Q: The target is the gamma subunit of a Coprothermobacter pyruvate:ferredoxin oxidoreductase or related enzyme, possibly just one domain: MRREVYIVGSGGQGVVLMGALLAEAYALKNWNVVQTVVYDAAQRGGLARAEVVMSDTEIYYPKVRKADVVVAFSSDALPGAKSKMNGHTVILADESLRDKGVESLGFKVVYVPFERWAREELHSARVMNMVALGYCLKTLGDISLEEVEMALKERFKGDLFKLNMAAVKIGLEASEF

The starting design is a 68-residue minibinder: METYRLYFHVSEDGEVRFLADEDAFMEAAEGEGVAISFSVRTQAAADAVVEQFTEGYDPRAKVNLRRR

Structure prediction before any mutation:
């Protein structure tokens, strides 16, 4: 079993942290995981791209070939990612990207209010990446609530754990659109 | 079960540097080049990763896979 996730966003949208926690959750499930991160430093607030490859067998090719899921917090890098998508790919896009040309790429798009849920329900837009992590894990279907909780405990303590865990649960428990 | 964690940075010039821990990986990931993180299940897999990165990283791996 192999899973491939491609995450794109601007600096400060927590792309790298989302990828790291996704990787930790699968590593705790005893899968092999590789994360590759490229940051486009052409300007401040540039584009971050994380590729996460997860397998319960050996990983011989460490980059995304055809993503199962693409998570998008920004639309700017999505056209460049078309070669990593196919008919099985689902783009999970923040709802703010509605009308930003995402659907013109020709792949399945699900708009999810990652930022709005983080801001309105938890009063912290900065945990939108954890809402997206939860939704991504639900879409992939391999990781239990207990496994993602263990991954978060490795990184967050006290009130930060409670906040980030609440954000993940919002995404994980969300109805499908 | 043991998990073996390895972290690397590949500069724009192609120089490979081992990173000490995840904090160093997170910092490198916000800079130039490519930051890479591995979590593997076996010492043999970890040794293979180390050997590959001490012998040089091939940025063409994606193209070569198309020929396989």

Where do they meet?

A: The binder's third strand pairs with a target strand, making backbone hydrogen bonds from Ala35, Ser37 and Ser39 to target Val37, Gln35 and Val33. Its first helix sets Phe25, Met26 and Ala29 against a patch formed by target Val16, Leu17, Gln35 and Val37. Binder Arg5 and Glu22 form salt bridges with target Glu24 and Arg155, while binder Arg41 reaches the target loops at Asn30 and Asp56. Every structure and binding effect described here is predicted by computation, not measured.

Q: How does the candidate F25H/K62M fare?

A: The calculation strongly disfavors it. Binder Phe25 rests against target Gln35, and binder Lys62 only grazes target Tyr61. The candidate has no reliable predicted placement, so neither mutation can be singled out.

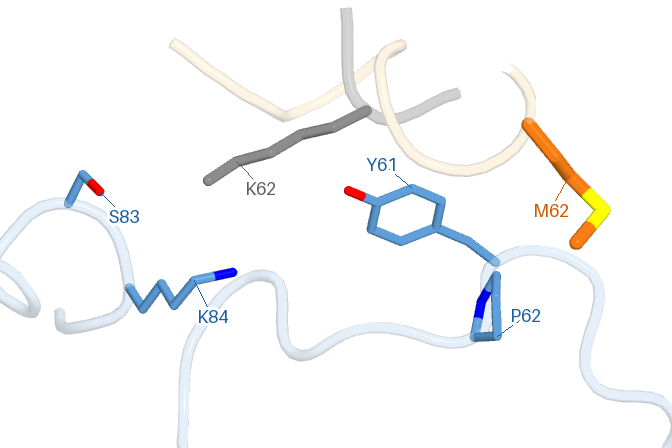
K62M, laid onto the earlier pose near target Tyr61, Pro62 and Lys84, with the old side chain gray, the new one orange and target residues blue. Here and below, any dashes link polar atoms that lie close in one sampled model; the text goes by what most predictions agree on, which may be fewer bonds.

Q: What about I36S/V40N?

A: It is disfavored. Both original strand residues make only light contact. Ser36 and Asn40 add hydrogen bonds to the backbone of target Gln35 and Ile59, but these may not repay the loss of branched, hydrophobic side chains that suit a strand.

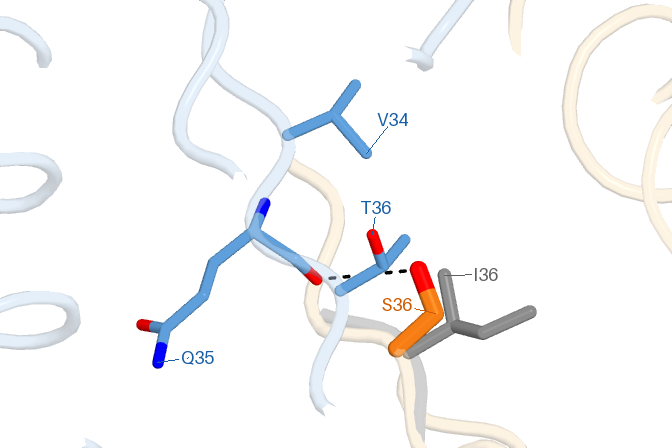
I36S beside target Val34, Gln35 and Thr36.

Q: And A29S/S39D?

A: This pair is strongly disfavored, and its placement is uncertain. Binder Ala29 nestles against target Val16 and Val37, while binder Ser39 pairs with target Val33. A hydroxyl in the greasy patch or a charge on the pairing strand could be responsible.

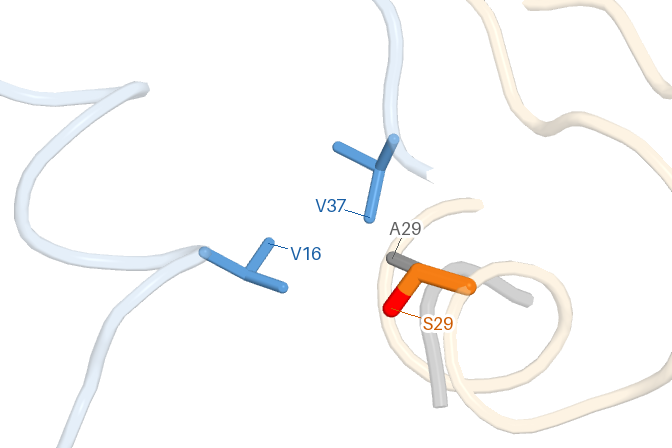
A29S with target Val16 and Val37.

Q: What happens with E30R/K62D?

A: The calculation favors it, and it becomes the parent sequence, the running best that receives further mutations. Binder Arg30 brushes target Tyr39 just as the glutamate does, and binder Asp62 keeps no steady contact. Elsewhere, binder Arg41, Ala48 and Val49 gain contact with target Asn32, Tyr60 and Val34, so the benefit may be indirect.

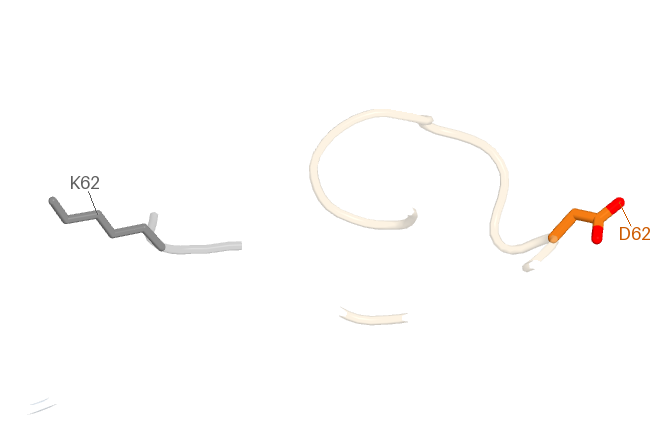
K62D, with the old binder laid onto the new pose and no target residue near enough to draw.

Q: How about V34I/A35Y?

A: It is strongly disfavored, with no dependable binding arrangement. In the parent sequence, Val34 touches target Val38 and Ala35 pairs with target Val37. Extra bulk may crowd this end of the strand.

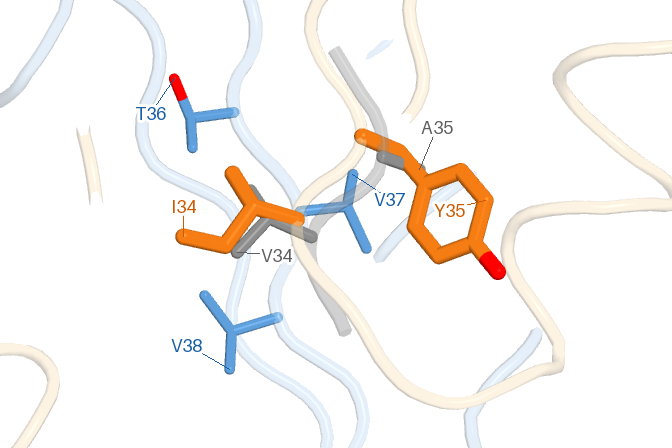
V34I/A35Y alongside target Thr36, Val37 and Val38.

Q: What does A48R do?

A: The calculation favors it, and it joins the parent sequence. In the binder's second helix, an alanine touching target Tyr60 becomes an arginine long enough to form a salt bridge with target Glu58. That pairing plausibly helps, although nearby contacts also rearrange: binder Tyr57 gains target Pro62 as binder Val49 loses it.

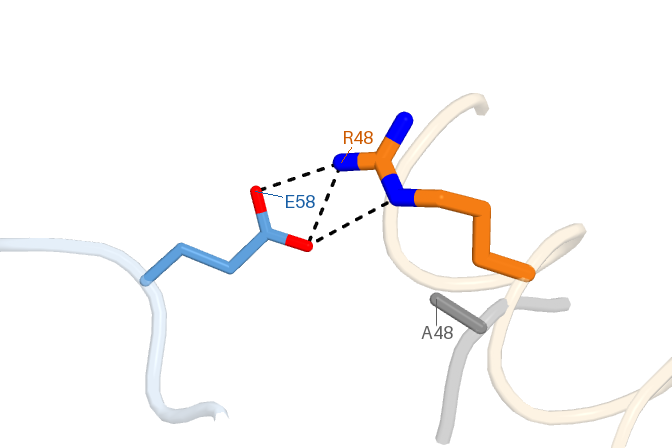
A48R and target Glu58, with the old binder laid onto the new pose.

Q: And E22R?

A: The calculation is about indifferent, so Glu22 stays. The mutation replaces a salt bridge to target Arg155 with two neighboring positive charges. The contacts do not explain why this is tolerated, but the bridge appears dispensable.

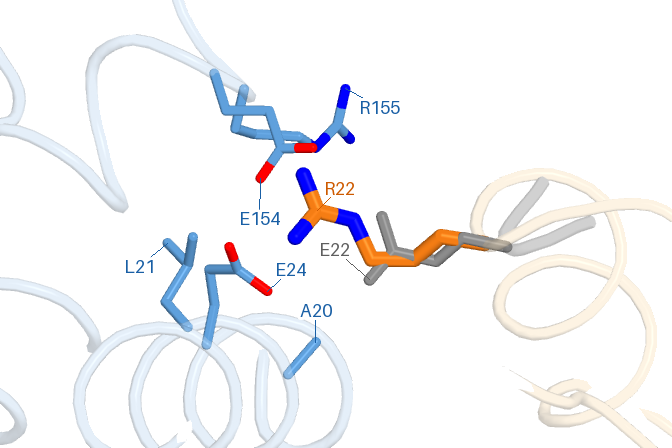
E22R near target Glu24, Glu154 and Arg155.

Q: What comes of V40Q/R41Y?

A: It is strongly disfavored, and the binder sits differently. Binder position 40 moves from grazing target Asn32 to touching Val34. Binder Arg41 hydrogen-bonds to target Asn30 and Asn32, whereas Tyr41 lies against target Ala23, Glu24 and Ala27 and pairs with Val33. That suggests the strand slips out of register.

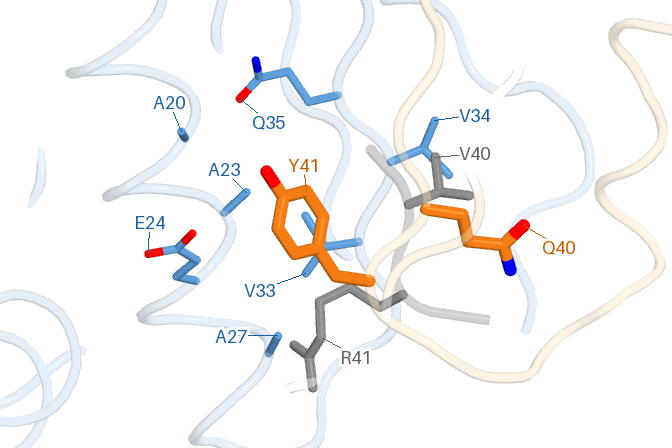
V40Q/R41Y near target Ala23, Glu24, Ala27, Val33 and Val34, with the old binder laid onto the new pose.

Q: How does L65T do?

A: The calculation strongly disfavors it. Leu65, in the binder's tail, lies against target Tyr60 and shares a backbone hydrogen bond with it. Threonine keeps neither contact, the pose shifts, and binder Tyr57, Asp62 and Asn64 lose their hold on the same target loop. Leucine seems to anchor the tail.

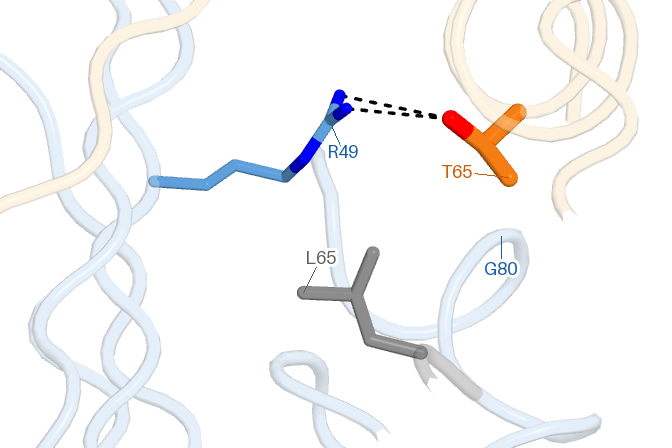
L65T with target Arg49 and Gly80, the old binder laid onto the new pose.

Q: What about F25I/R67L?

A: This candidate is strongly disfavored. Binder Ile25 loses phenylalanine's contacts with target Val16 and Gln35, while binder position 67 moves from target Tyr60 to Ile59. Binder Ala29 and Tyr57 also lose contacts, so both the helix and the far end of the interface seem to loosen.

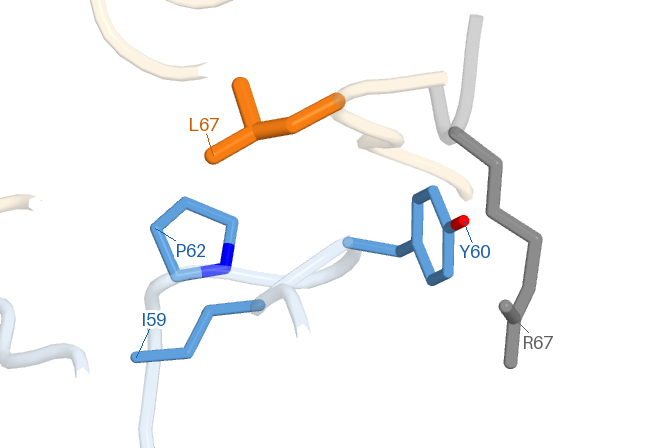
R67L near target Ile59, Tyr60 and Pro62, with the old binder laid onto the new pose.

Q: And R5L/F25Y?

A: It is strongly disfavored by the calculation. Binder Leu5 gives up the salt bridge with target Glu24. Binder Tyr25 hydrogen-bonds to target Gln35 in place of phenylalanine's close fit against Val16 and Gln35. Either loss could account for the result.

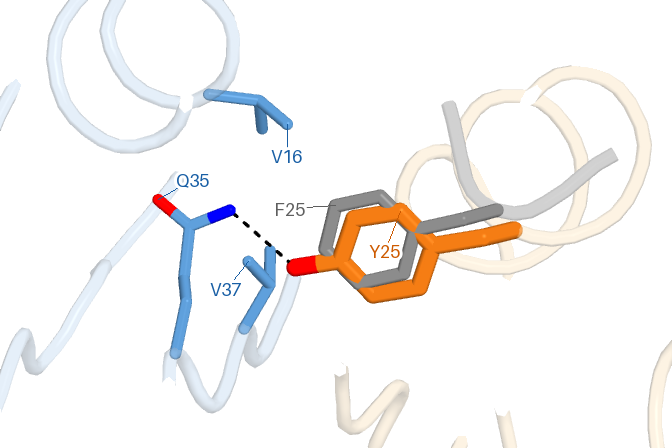
F25Y with target Val16, Gln35 and Val37.

Q: What does R48F/R66K bring?

A: It comes out about even and is not kept. Binder Phe48 trades the salt bridge with target Glu58 for contact with target Tyr60, and binder Lys66 loses arginine's faint touch on that ring. Aromatic contact can apparently stand in for the charge pair.

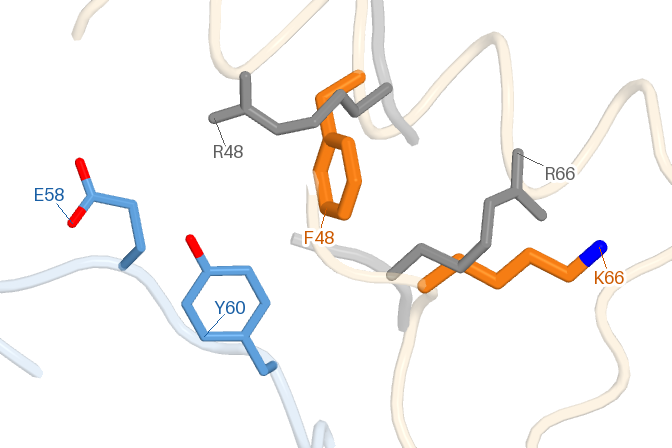
R48F/R66K with target Glu58 and Tyr60.

Q: How does R67M fare?

A: The calculation strongly disfavors it. Binder Arg67 lies against target Tyr60, but methionine finds no stable partner, and binder Leu65 loses both its hydrogen bond and its contact with that tyrosine. Arginine's flat, charged end suits an aromatic ring and may help hold the tail in place.

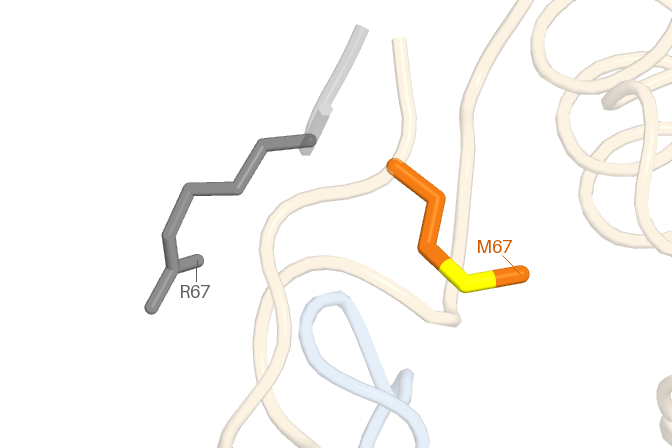
R67M, with the old binder laid onto the new pose and no target residue within drawing range.

Q: What about A35Y/L65I?

A: It is strongly disfavored. Binder Tyr35 keeps the backbone bond to target Val37, but binder Phe25 and Ala29 lose target contacts, as if the new ring wedges the helix away. Binder Ile65 also loses leucine's hydrogen bond to target Tyr60 and only skims it. Like threonine, isoleucine branches close to the backbone, which may fit poorly here.

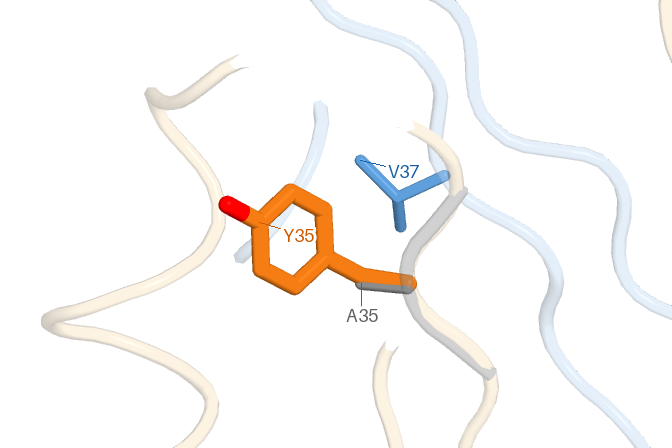
A35Y next to target Val37.

Q: And T3R/Q52W?

A: The calculation favors this pair, and both enter the parent sequence. Where binder Thr3 hardly reaches target Ala27, arginine hydrogen-bonds to the backbone of Ala27 and Trp31 and to Asn30, probably capping the end of that target helix. Binder Gln52 has no steady partner, whereas tryptophan lays its broad ring against target Tyr60. Either or both may supply the gain.

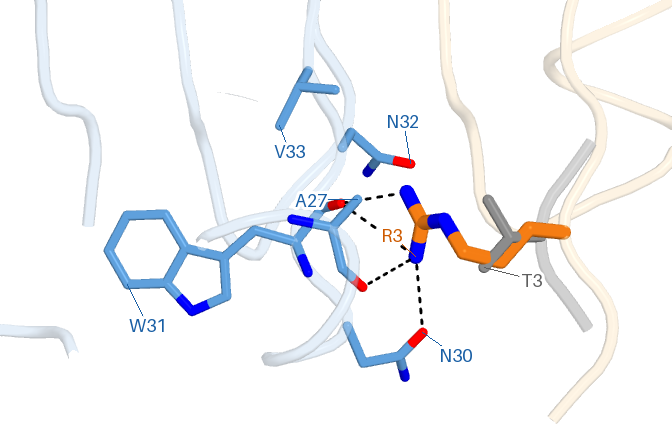
T3R with target Ala27, Asn30, Trp31 and Asn32.

Q: What happens with R41V/R66Q?

A: It is disfavored. Binder Val41 keeps the backbone bond to target Asn32 but cannot make arginine's side-chain hydrogen bonds to the backbone of target Asn30 and Asp56. Binder position 66 touches target Tyr60 either way, so Arg41 is the likelier loss.

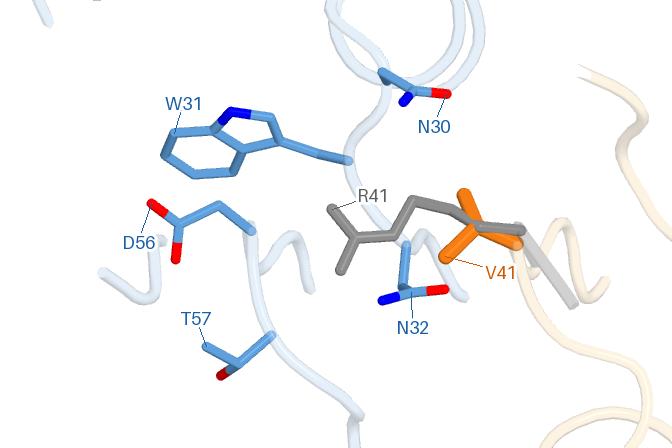
R41V near target Asn30, Asn32 and Asp56.

Q: How about M26F/S37A?

A: The calculation shows little preference, and the parent sequence stands. Binder Phe26 keeps methionine's contacts with target Val16 and Leu17 and adds Ala20 and Arg155. Binder Ala37 preserves the backbone bond to target Gln35. More contact does not necessarily improve predicted binding.

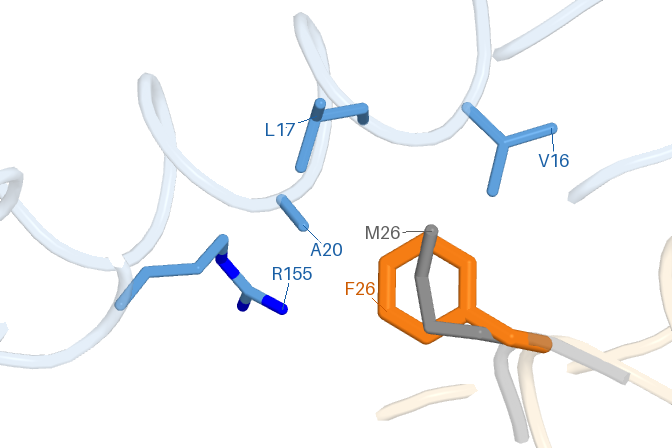
M26F among target Val16, Leu17, Ala20 and Arg155.

Q: And R41N/N64W?

A: It is strongly disfavored, with a different pose. Binder Asn41 bonds to the backbone of target Trp31 and Val33 instead of Asn30 and Asp56. Binder Trp64 settles against target Tyr61 and Pro62, where asparagine only skirts the loop. Losing arginine's reach may again matter, though the tryptophan could also move the binder.

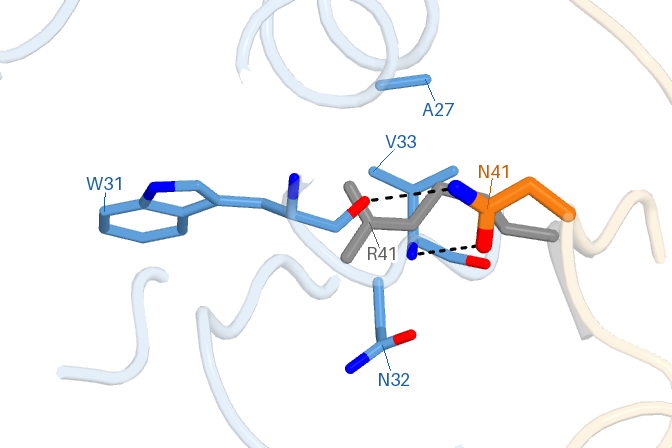
R41N near target Trp31, Asn32 and Val33, with the old binder laid onto the new pose.

Q: Which design is best overall?

A: The one carrying T3R/E30R/A48R/Q52W/K62D, which the calculation strongly favors over the start: MERYRLYFHVSEDGEVRFLADEDAFMEAARGEGVAISFSVRTQAAADRVVEWFTEGYDPRADVNLRRR

Its interface is confidently predicted. In this complex, binder Asp62 forms a salt bridge with target Lys84, and binder Arg48 contacts both target Glu58 and Tyr60.

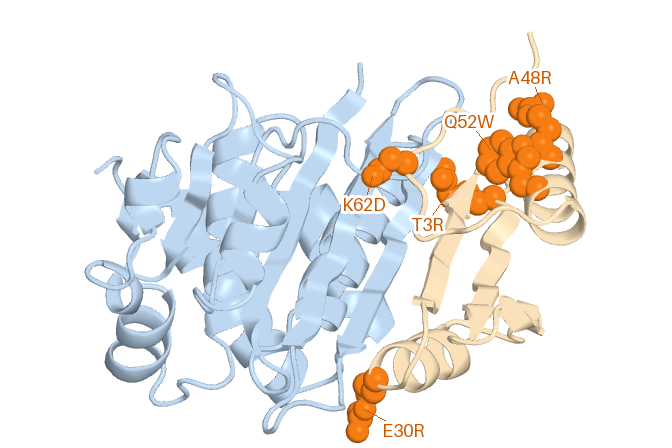
The whole final complex, with the target pale blue, the binder pale orange and side chains that differ from the start as orange spheres.

Q: What does this target want from a binder?

A: The predictions favor a strand paired with target Val33 through Val37, with a small residue at binder position 35. Beside it, they favor a hydrophobic helix face, with Phe25, Ala29 and methionine or phenylalanine at 26, covering the patch around target Val16.

Around target Asn30, they favor long hydrogen-bond donors such as binder Arg3 and Arg41. Near target Tyr60, they favor arginine or phenylalanine at binder position 48, Trp52, and a tail retaining Leu65 and Arg67. Among the salt bridges, binder Arg5 to target Glu24 seems worth keeping, while the one from binder Glu22 looks optional.

The predictions argue against bulk at binder position 35, threonine or isoleucine at 65, polar replacements in the hydrophobic patch, and replacing Phe25, Arg41 or Arg67. The evidence is most direct for Leu65 and Arg67, which are each mutated alone; the other cautions rest on paired mutations.